User: The target is an amino acid decarboxylase from Lacticaseibacillus rhamnosus: MSDYPVPTYTTTVTQSDVTLIATVTVIGRDLLITITGGDHPHIGDVLTLTKDQPIQTIRYPSHDNRFHKDDLLALPSAKALQPLLPGSCTILAGLHIDHISKVQIQAALDLSHKLAPELMTWLKHQTFATSRPHYYGPDESPA

The starting nanobody, numbered sequentially along its chain, is: QVQLVESGGGLVQPGRSLRLSCAASGYPLDLYTSAWYRQAPGKQRELVASINVNDKINYADSVKGRFTISRDNGKNTVYLQMNSLKPEDTAVYYCNVGEDIYWGQGTQVTVSS

All structures and binding outcomes discussed here are computed predictions, not measurements.

How does the mutant Y27Q/D30G/D100E fare?

Expert: It ranks far worse than the parent sequence. Before the edits, binder Tyr27 in CDR1 rests against target His113, binder Asp30 grazes target Lys79, and Asp100 in CDR3 forms a salt bridge with target Lys69. The mutant cannot be placed reliably on the target, so its new contacts are unknown.

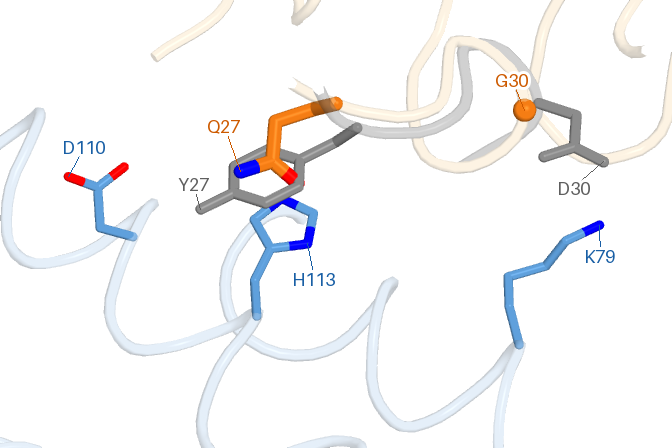
Y27Q and D30G are shown near target Lys79, Asp110 and His113, with old side chains gray, new ones orange and target residues blue. Here and below, any dashes link polar atoms that lie close in one sampled model; the description keeps to bonds found in a majority of the models.

User: What about L31I/G98S/E99R?

Expert: This is predicted to diminish binding sharply, and no dependable pose emerges. In the parent sequence, Leu31 lies against target Pro76 and Lys79, Gly98 makes little contact, and Glu99 pairs with target Arg59. An arginine facing Arg59 could be repelled, though that edit is not tested alone.

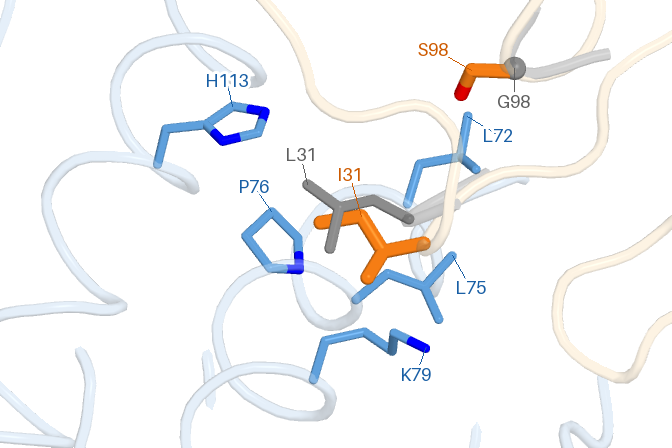
L31I and G98S are overlaid on the parent's pose beside target Leu72, Pro76 and Lys79.

User: And D30I/E99Q/I101Y?

Expert: By the model, it is much less likely to bind, and its position is uncertain. Glutamine lacks the charge that binder Glu99 offers target Arg59, while a bulky ring replaces binder Ile101, which touches target Leu109. Either change could contribute.

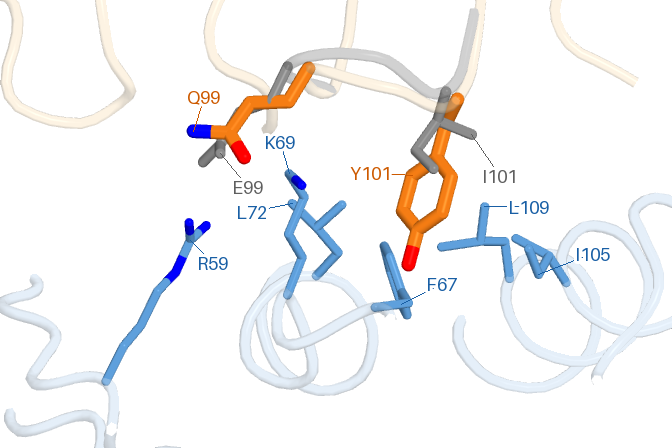
I101Y and E99Q are superimposed on the parent's pose near target Arg59, Lys69 and Leu109.

User: What does D30N/G98S/Y102V do?

Expert: It ranks worse, with no trustworthy placement. Binder Tyr102 in CDR3 hydrogen-bonds to target Gln106 and leans on Gln106 and Leu109. Valine has neither the hydroxyl nor the reach, which may matter, while the other edits replace residues that hardly meet the target.

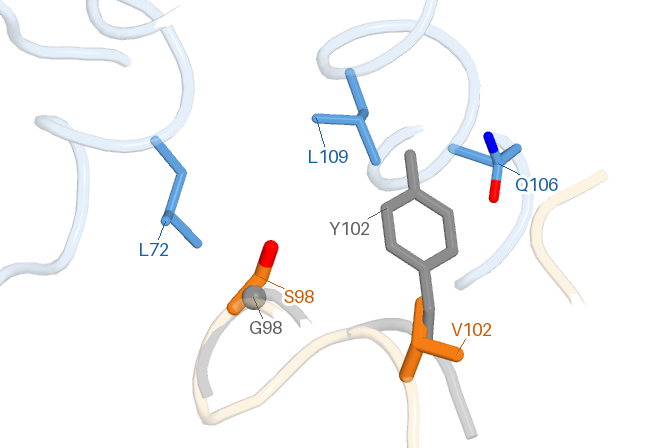
Y102V and G98S appear with target Leu72, Gln106 and Leu109.

User: How about D30W/V53S/N54R?

Expert: Binding is predicted to diminish greatly. Binder Asp30 and Val53 only brush target Lys79, but Asn54 in CDR2 sits against target Pro54 and hydrogen-bonds to the backbone of target Ile55. A long arginine may not suit that close fit, but there is no reliable pose to check.

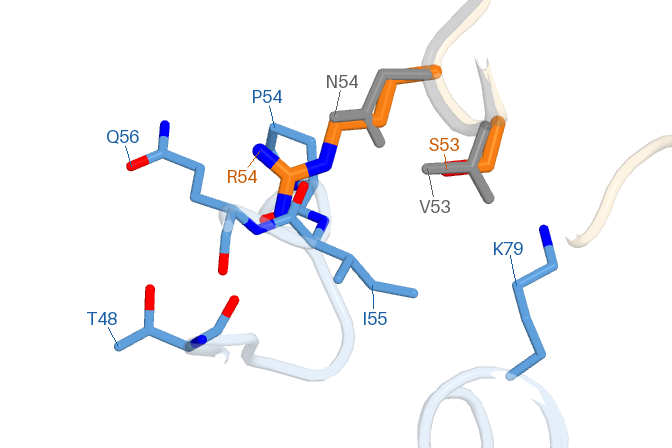
N54R and V53S are laid over the parent's pose by target Pro54, Ile55 and Lys79.

User: What happens with L31G/Y32L/Y102E?

Expert: It ranks far worse, so the starting design remains the parent sequence. There, binder Tyr32 contacts target Leu72 and His113 and hydrogen-bonds to the histidine. Replacing it along with binder Leu31 and Tyr102 removes much of the surface that meets the target's helices, plausibly explaining why no convincing complex is found.

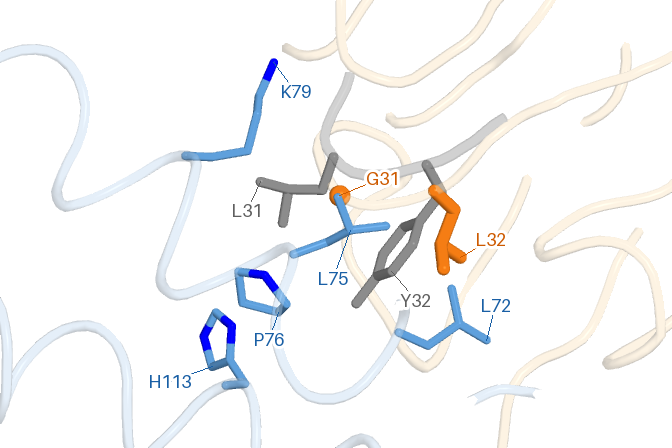
L31G and Y32L are drawn with target Leu72, Pro76, Lys79 and His113.

User: And D30F/G98I/I101L?

Expert: This mutant is predicted to boost binding and becomes the parent sequence. Binder Ile98 packs against target Leu72, which glycine scarcely reaches. Binder residue 101 shifts from target Leu109 to Phe67, Leu72 and Ile105, while binder Phe30 still only grazes target Lys79.

Elsewhere, binder Tyr27 gains contacts with target Gln106 and Leu109, as binder Gln1 loses its contacts and Tyr102 stops packing against Gln106. Better coverage of the hydrophobic patch around Leu72 may explain the gain, but no single edit can be credited.

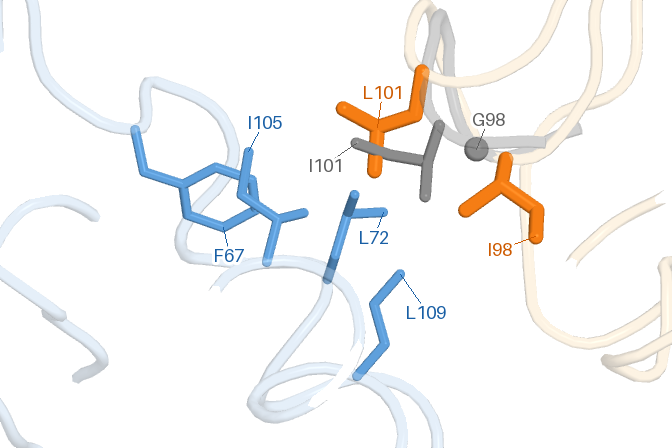
I101L and G98I are shown among target Phe67, Leu72, Ile105 and Leu109.

User: How does L31Y/Y32V/Y102M compare with that?

Expert: It is far less likely to bind, by the model. Binder Tyr31 keeps leucine's contacts and adds target His113. However, binder Val32 loses target Leu75 and His113, hydrogen bond included, and barely reaches Leu72. Binder Met102 finds no lasting partner, and Tyr27 loses its hydrogen bonds to target Gln106 and Asp110. The added tyrosine apparently cannot make up for those removed.

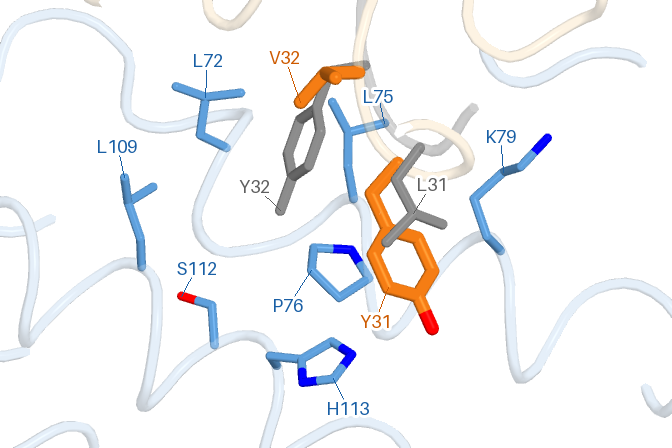
L31Y and Y32V appear beside target Leu72, Leu75, Pro76, Lys79 and His113.

User: What about L31V/I98L/D100E?

Expert: It ranks better, and all three edits carry forward. Binder Val31 keeps target Pro76 and trades Lys79 for Leu75 and His113. Binder residue 98 moves from target Leu72 to Leu109, while Glu100, like the aspartate before it, only skims target Lys69. New backbone-mediated hydrogen bonds link binder Tyr27 to target Asp110 and binder Glu99 to target Lys69, so the benefit may come from a broader adjustment of the fit.

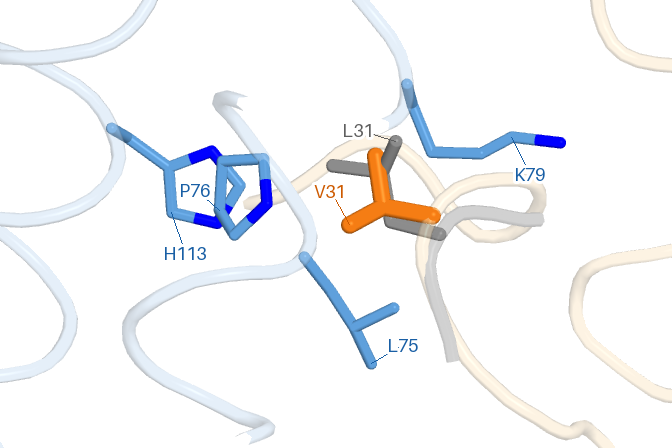
L31V is shown with target Leu75, Pro76, Lys79 and His113.

User: What does Y32S do?

Expert: This edit alone is predicted to diminish binding severely. Binder Tyr32 covers target Leu72, Leu75 and His113 and hydrogen-bonds to the histidine, whereas serine holds no stable contact. Binder Tyr27 also loses its hydrogen bonds to target Gln106 and Asp110. A hydroxyl seems of little use here without the ring that positions it and fills the space.

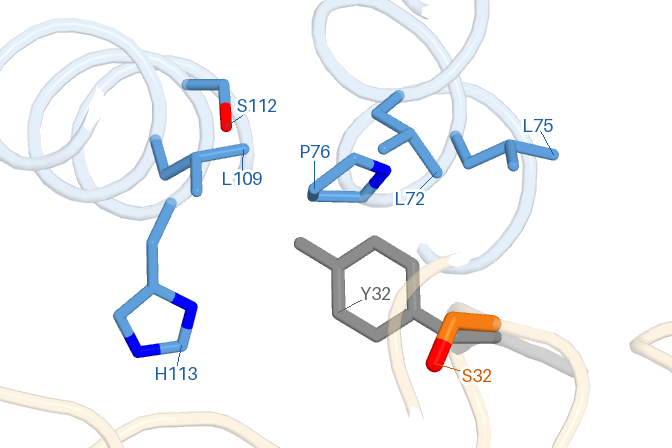
Y32S is drawn near target Leu72, Leu75 and His113.

User: And L98D?

Expert: The mutant ranks worse. Binder Asp98 leaves target Leu109 for Leu72 and gains a salt bridge and a backbone hydrogen bond with target Lys69. Its neighbor Glu99, however, loses both its salt bridge to target Arg59 and its backbone bond to Lys69. The new charge may disrupt more than it adds.

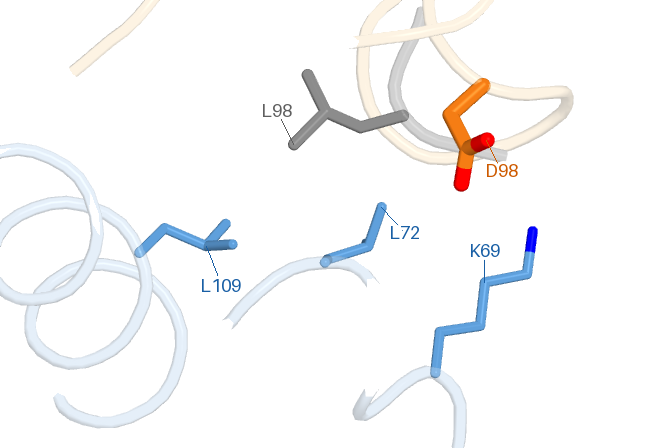
L98D appears with target Lys69, Leu72 and Leu109.

User: How does Y32F/V53T/E99Y fare?

Expert: The model finds it much less likely to bind and gives no credible pose. Phenylalanine lacks the hydroxyl for bonding to target His113, and tyrosine lacks the charge for target Arg59. Threonine adds polarity where binder Val53 now meets target Leu75. These possible costs cannot be separated.

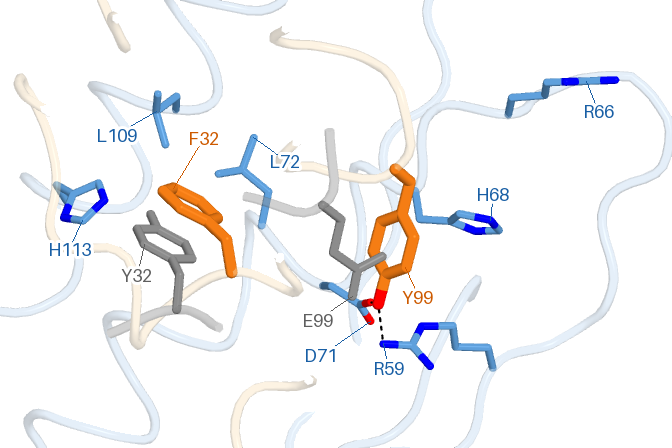
E99Y and Y32F are shown near target Arg59, Asp71, Leu72 and His113.

User: What about Y27N/E99D/Y102H?

Expert: It ranks far worse, although several polar contacts survive. Binder Asn27 still bonds to target Asp110, binder Asp99 to target Arg59, and binder His102 to target Gln106. Yet both former tyrosine positions lose target Leu109, and residue 27 also loses its bonds to Gln106 and the Asp110 backbone. This suggests that the large rings supply useful packing and reach.

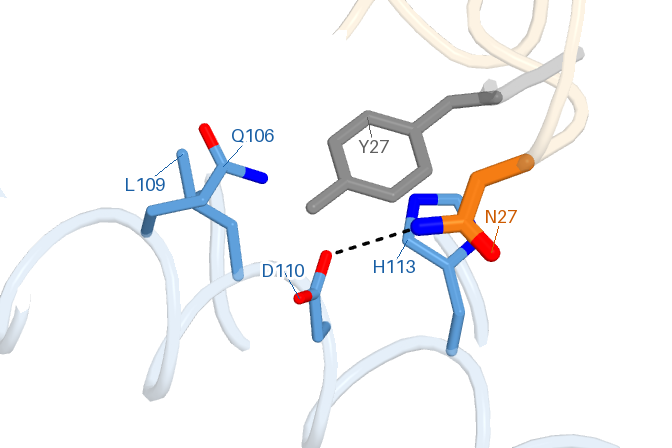
Y27N is drawn with target Gln106, Leu109, Asp110 and His113.

User: What happens with L98A?

Expert: It is predicted to boost binding, giving a new parent sequence. Binder Ala98 touches target Leu72 instead of Leu109. Binder Glu99 swaps its backbone bond to target Lys69 for a salt bridge and no longer sits close to the negatively charged target Asp71. Binder Gln1 also regains its backbone bond to target Asp110. The small side chain may let the neighboring glutamate settle more favorably.

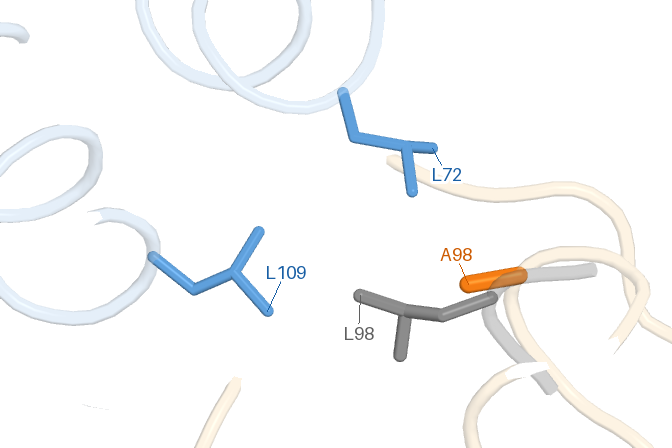
L98A appears beside target Leu72 and Leu109.

User: And Y32A?

Expert: It ranks far worse and is not kept. A methyl group presumably cannot replace binder Tyr32's packing against target Leu72 and His113 or its hydrogen bond, and the mutant has no well-defined position on the target.

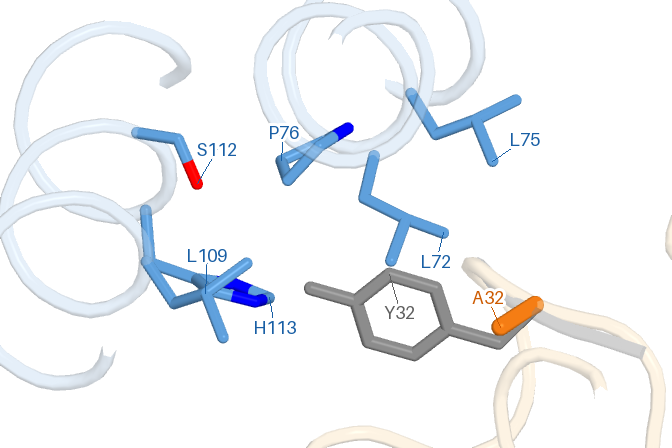
Y32A is overlaid on the parent's pose near target Leu72, Leu75 and His113.

User: Which design is best overall?

Expert: The one carrying D30F/L31V/G98A/D100E/I101L ranks far better than the start and has a confidently predicted interface: QVQLVESGGGLVQPGRSLRLSCAASGYPLFVYTSAWYRQAPGKQRELVASINVNDKINYADSVKGRFTISRDNGKNTVYLQMNSLKPEDTAVYYCNVAEELYWGQGTQVTVSS

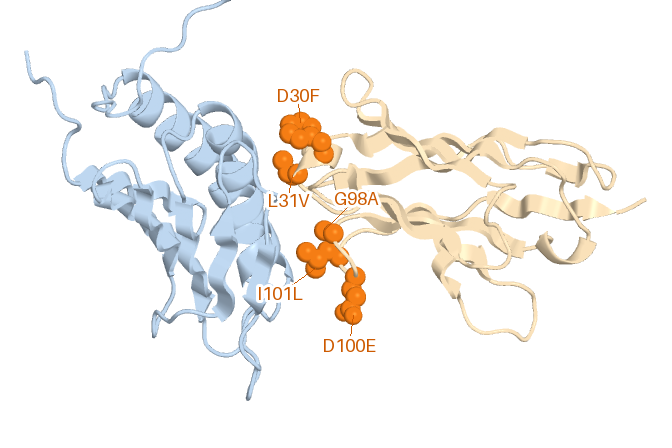
The whole final complex shows the target in pale blue and the binder in pale orange, with side chains that differ from the start as orange spheres.

User: What does this target want from a binder?

Expert: The predictions favor tyrosines that both pack and hydrogen-bond along its helices. The clearest case is binder Tyr32, against target Leu72 and His113. Binder Tyr27, at target Leu109, Asp110 and His113, and binder Tyr102, at target Gln106, also look valuable, though they are only changed alongside other edits.

In CDR3, the favored arrangement sets acidic Glu99 against target Arg59 and Lys69, with Glu100 also pairing with Lys69, while nonpolar Ala98 and Leu101 meet target Leu72. Binder Phe30, Val31 and Val53 supply nonpolar contact along target Leu75, Pro76 and Lys79, and binder Asn54 bonds to the backbone of target Ile55.

The predictions argue against shrinking binder residue 32 or placing aspartate at 98 and, less directly, against removing the negative charge at 99 or the tyrosines at 27 and 102.